# Antibody Fv mutants against a P-II family nitrogen regulator

The starting design was an antibody Fv set against a helix, a strand and neighbouring loops of a P-II family nitrogen regulator from a Gammaproteobacteria bacterium. All structures and outcomes here were computed, and none was tested experimentally.

Target: MADKENIMVFCKITAIIRPEKLEAVEDVLKQKKVRGMTVSKVKGFGEYANFYTSDWLCTHVRVEVFAEAERGEEYAAAIMQAAYTGVEGDGIVAVSPVQSVYHVRLQKKCDRQPC

Starting design: VH: QVQLQESGPGLVKPSETLSLTCTVSGGSISKGLYLWGWIRQPPGKGLEWIGSILLEILTFYNPSLKSRVTISVDTSKNQFSLKMNSMTAADTAVYYCARTGDENAEEIHLWGSHPFQYWGQGTLVTVSS VL: QSALTQPPSVSGAPGQRVAISCTGSSAFTDTDFIVHWYQQLPRTAPKLLIYGNSNRPSGVPDRFSGSQSGTSASLVITGLQPEDEADYFCQSYDNSLKKEVFGTGTKVTVL

Numbering runs sequentially along each chain. Binder residues are labelled VH or VL, and all others are the target's.

CDR-H3 lay along the target, with VH I108 and VH L110 forming backbone hydrogen bonds to V39 and M37, and VH W111 resting between the helix and the adjoining loop. CDR-H2 touched the helix, CDR-H1 met S40 and K41, and CDR-L1 reached H103, R105 and L106. Each mutant was built on the best design so far, the incumbent, and compared with it.

## 1. VL K98Y

VL K98Y, in CDR-L3, was predicted to strengthen binding and became the incumbent. Both lysine and tyrosine packed against target K30. The swap probably helped by removing a positive charge beside another and offering a ring for the target lysine to lie against.

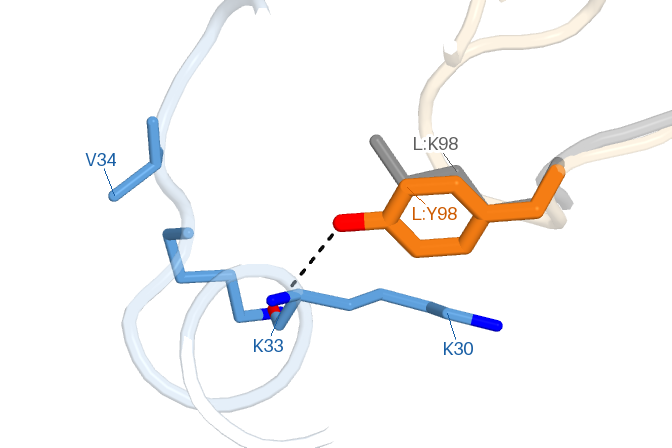
VL K98Y beside target K30, K33 and V34, with the old side chain gray, the new one orange and target residues blue. Dashes in these pictures mark polar contacts in a single prediction; the text counts only contacts that most of the models share.

## 2. VH W111F and VL P57A

Together, VH W111F and VL P57A weakened predicted binding. Tryptophan had hydrogen-bonded to E26 and packed across E26, L29, K30 and V34 to M37. Phenylalanine lost the bond and the contacts with L29 and V34, although VL Y98 gained a bond to the V34 backbone. VL position 57, in CDR-L2, had no lasting target contact in either form.

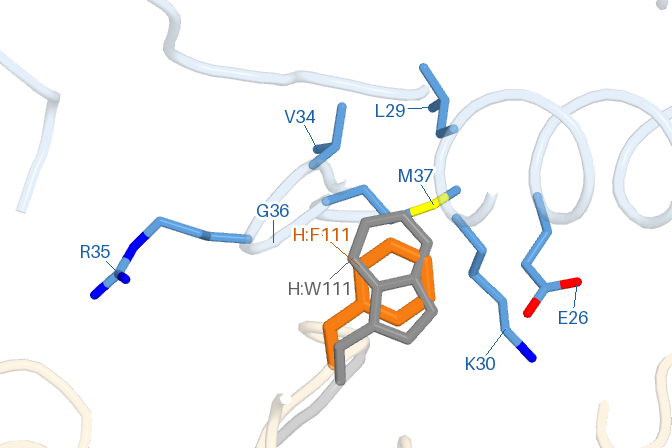
VH W111F with target E26, L29, K30 and V34 to M37.

## 3. VH W111F

On its own, VH W111F was also predicted to weaken binding. It kept the V34 contact but again lost the E26 bond and L29 packing. Phenylalanine is smaller and lacks the indole NH, so tryptophan's reach and hydrogen-bond donor may both matter.

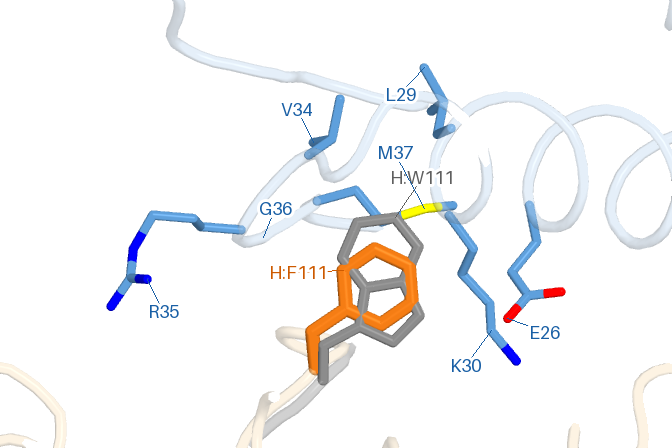
VH W111F among target E26, L29, K30 and V34 to M37.

## 4. VL T31E

Predicted binding was essentially unchanged by VL T31E, which was not kept. This CDR-L1 position retained its backbone bond to R105 and packing on L106, while adding a backbone bond to H103 and a salt bridge with K108. The cost of pulling those charges from water may have offset the new contacts.

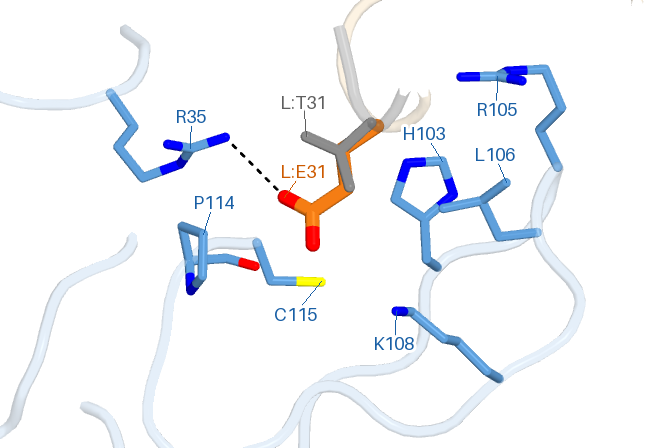
VL T31E near target H103, R105, L106 and K108.

## 5. VH W111F and VL T31E

Combining VH W111F with VL T31E was predicted to weaken binding. The glutamate again paired with K108 and also touched C115, while VH F60 packed on E26 and VL Y98 bonded to the V34 backbone. These additions apparently could not replace tryptophan's hold on E26 and L29.

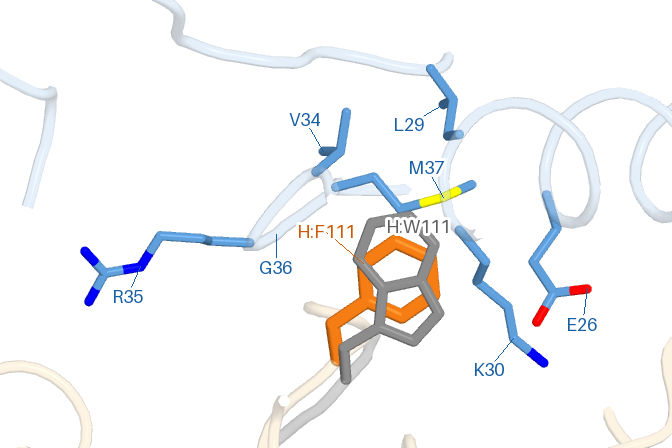
VH W111F alongside target E26, L29, K30 and V34 to M37.

## 6. VH E106D, I108H and W111H

The CDR-H3 mutant carrying VH E106D, I108H and W111H was predicted to weaken binding greatly. The model could not place it reliably on the target, so no new contacts could be read. The mutations altered both a strand-pairing residue and the large ring beside the helix, but their effects could not be separated.

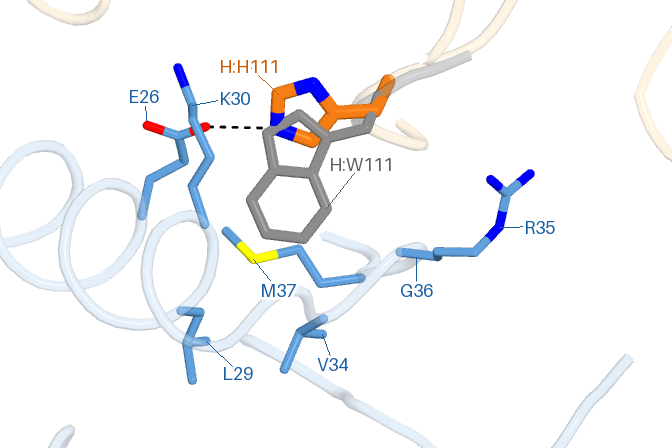
VH W111H with target E26, L29, K30 and V34 to M37.

## 7. VH I57L, VL D30E and VL T31E

VH I57L, VL D30E and VL T31E together strengthened predicted binding, and the incumbent took all three. In CDR-H2, leucine packed on P19 and L22 where isoleucine had touched E20, plausibly a better nonpolar match. VL E30 kept the backbone bond to R105 and added packing on L106, and VL E31 added a backbone bond to H103. VL T31E had been neutral alone, but no single mutation could be credited.

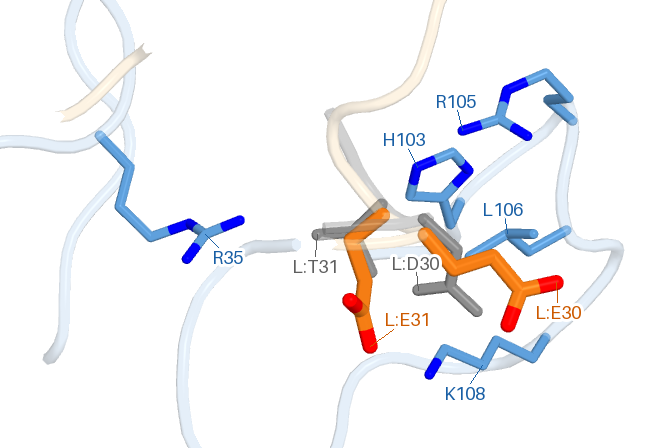
VL D30E and T31E near target R35, H103, R105, L106 and K108.

## 8. VH I108W and L110Y

Predicted binding fell sharply with VH I108W and L110Y, and no dependable bound arrangement emerged. The original residues had paired with the backbone of V39 and M37, with the leucine also packing on both. Bulky rings may have kept the main chains apart, though either mutation could have been responsible.

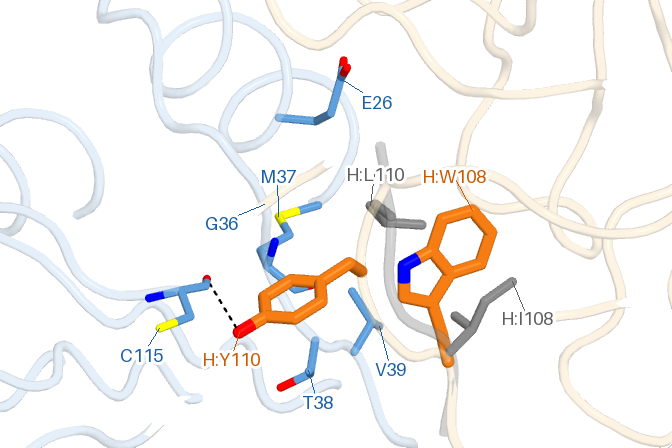
VH I108W and L110Y with target E26, G36, M37, T38 and V39.

## 9. VH S30Y and K31H

VH S30Y with K31H made no appreciable difference to predicted binding, and the incumbent stood. Both original CDR-H1 residues had only grazed target D55. Tyrosine brushed K41 and histidine made no persistent contact, suggesting that these positions contributed little.

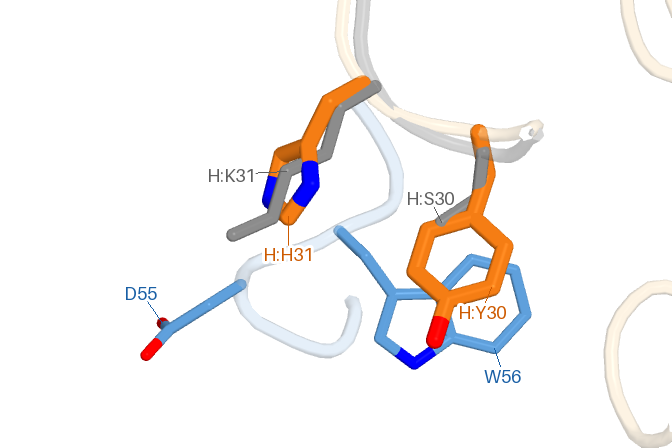
VH S30Y and K31H near target D55 and W56.

## 10. VH W111F

Made in the current incumbent, VH W111F once more weakened predicted binding. The E26 bond and L29 packing disappeared as before, and a bond from VL Y98 to the V34 backbone did not make up the difference.

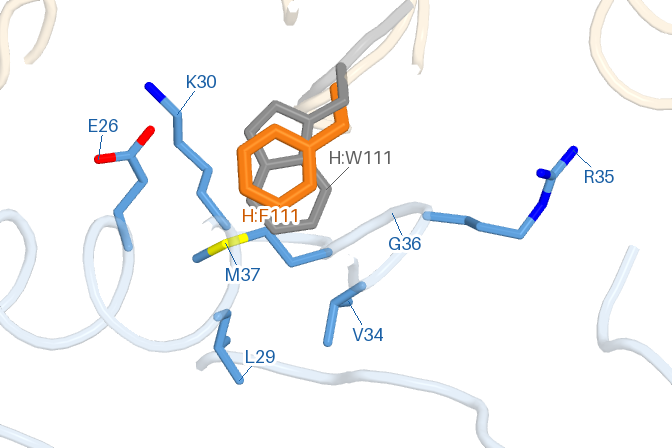
VH W111F beside target E26, L29, K30 and V34 to M37.

## 11. VH L57G

VH L57G was predicted to weaken binding. Leucine had covered P19 and L22, whereas glycine only skimmed E23. Lost nonpolar packing was the likely cause, perhaps along with a more flexible CDR-H2.

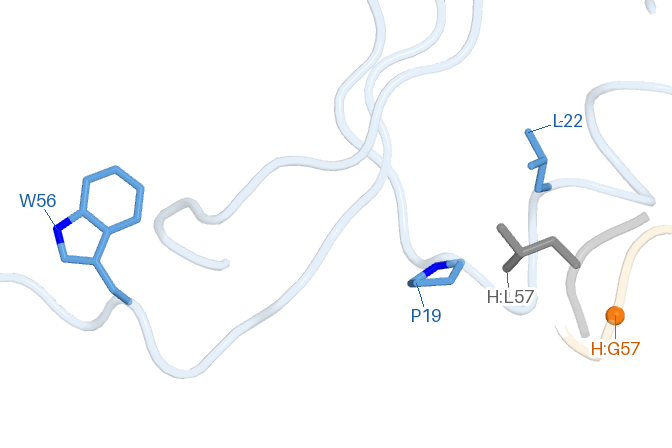
VH L57G with target P19, L22 and W56.

## 12. VH I108L

The conservative mutation VH I108L weakened predicted binding. The backbone bond to V39 survived, so the contacts did not explain the result. Isoleucine's β-branch favors an extended backbone and may have steadied the pairing.

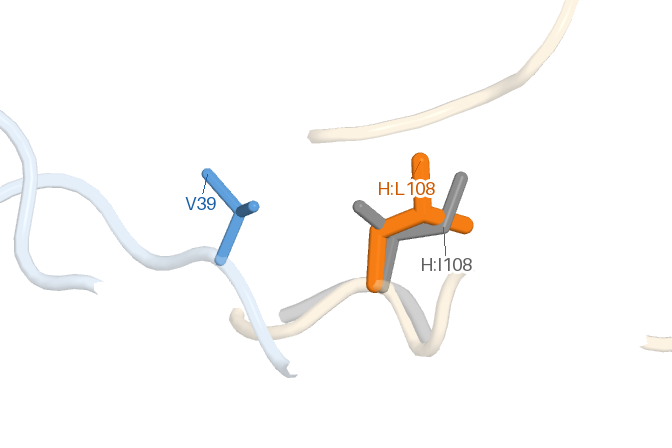
VH I108L next to target V39.

## 13. VH L33I, VH L55F and VL Y98E

A large loss of predicted binding followed VH L33I, VH L55F and VL Y98E. VH I33 added K41 to the existing S40 packing, VH F55 newly reached L22, V39, K41 and V61, and VL E98 traded a bond to the K30 backbone for a salt bridge with that lysine. Elsewhere, VH S30 gained a backbone bond to K41 and VL E31 lost its bond to H103. The contacts did not account for so large a drop; crowding by phenylalanine and loss of the tyrosine ring were both possible causes.

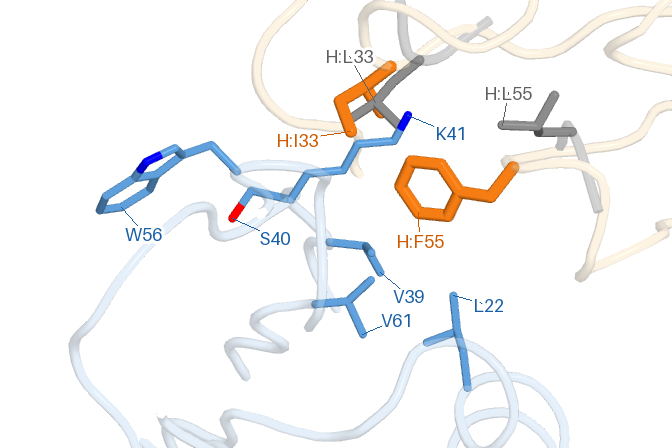
VH L33I and L55F with target L22, V39, S40, K41, W56 and V61.

## 14. VH G32D and H109D

The pair VH G32D and H109D was predicted to strengthen binding and was carried forward. VH G32 had no stable contact in the incumbent, whereas aspartate formed a salt bridge with K41. VH D109 kept the hydrogen bond to T38 without histidine's packing. VH E106 also gained a backbone bond and salt bridge to K41, and VH L57 exchanged its L22 contact for E20. Acidic groups gathering around K41 may explain the gain, but neither mutation was tried alone.

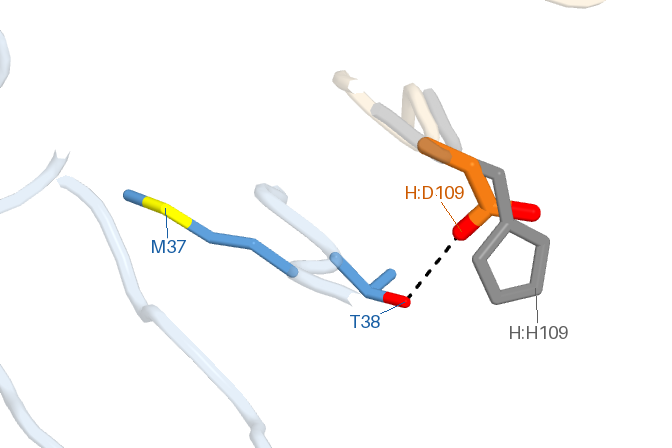
VH H109D beside target M37 and T38.

## 15. VH L54N

VH L54N was predicted to weaken binding severely and was discarded. Leucine had only grazed L22, and asparagine made no lasting contact. VH L57 lost E20 and VH W111 lost R35, while VL E31 picked up C115. The effect was probably indirect, with the leucine supporting CDR-H2 and its neighbouring loop.

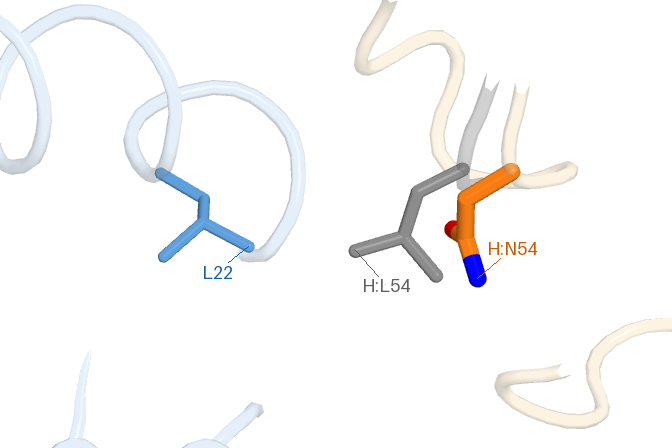
VH L54N near target L22.

## The best design

Mutant 14 was the best overall, with a confidently modelled interface and far stronger predicted binding than the start. It carried VH G32D, I57L and H109D, and VL D30E, T31E and K98Y.

Final design: VH: QVQLQESGPGLVKPSETLSLTCTVSGGSISKDLYLWGWIRQPPGKGLEWIGSILLELLTFYNPSLKSRVTISVDTSKNQFSLKMNSMTAADTAVYYCARTGDENAEEIDLWGSHPFQYWGQGTLVTVSS VL: QSALTQPPSVSGAPGQRVAISCTGSSAFTEEDFIVHWYQQLPRTAPKLLIYGNSNRPSGVPDRFSGSQSGTSASLVITGLQPEDEADYFCQSYDNSLYKEVFGTGTKVTVL

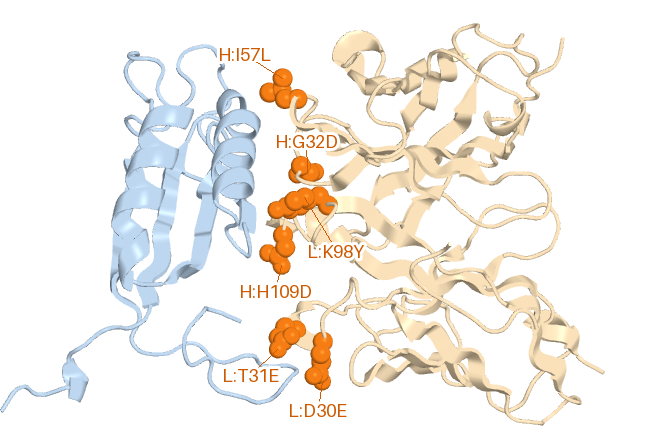
The final complex, with the target pale blue, the binder pale orange and side chains that differ from the start as orange spheres.

## What this target wants

The predictions favored a CDR-H3 paired with the backbone of M37 and V39, with isoleucine at VH 108 and leucine at VH 110. At VH 111 they favored tryptophan, which both bonded to E26 and reached L29. Nonpolar leucine suited VH 57 near P19 and the mostly indirect role of VH 54, while tyrosine suited VL 98 against K30.

Acidic residues at VH 32, 106 and 109 faced K41, K43 and T38, and glutamates at VL 30 and 31 lay along H103 to K108. Those introduced here were favored only in combinations.

The predictions argued against shrinking VH 111 or VH 57, making VH 54 polar, or placing large rings at both VH 108 and VH 110. An extra salt bridge or added packing did not reliably improve predicted binding.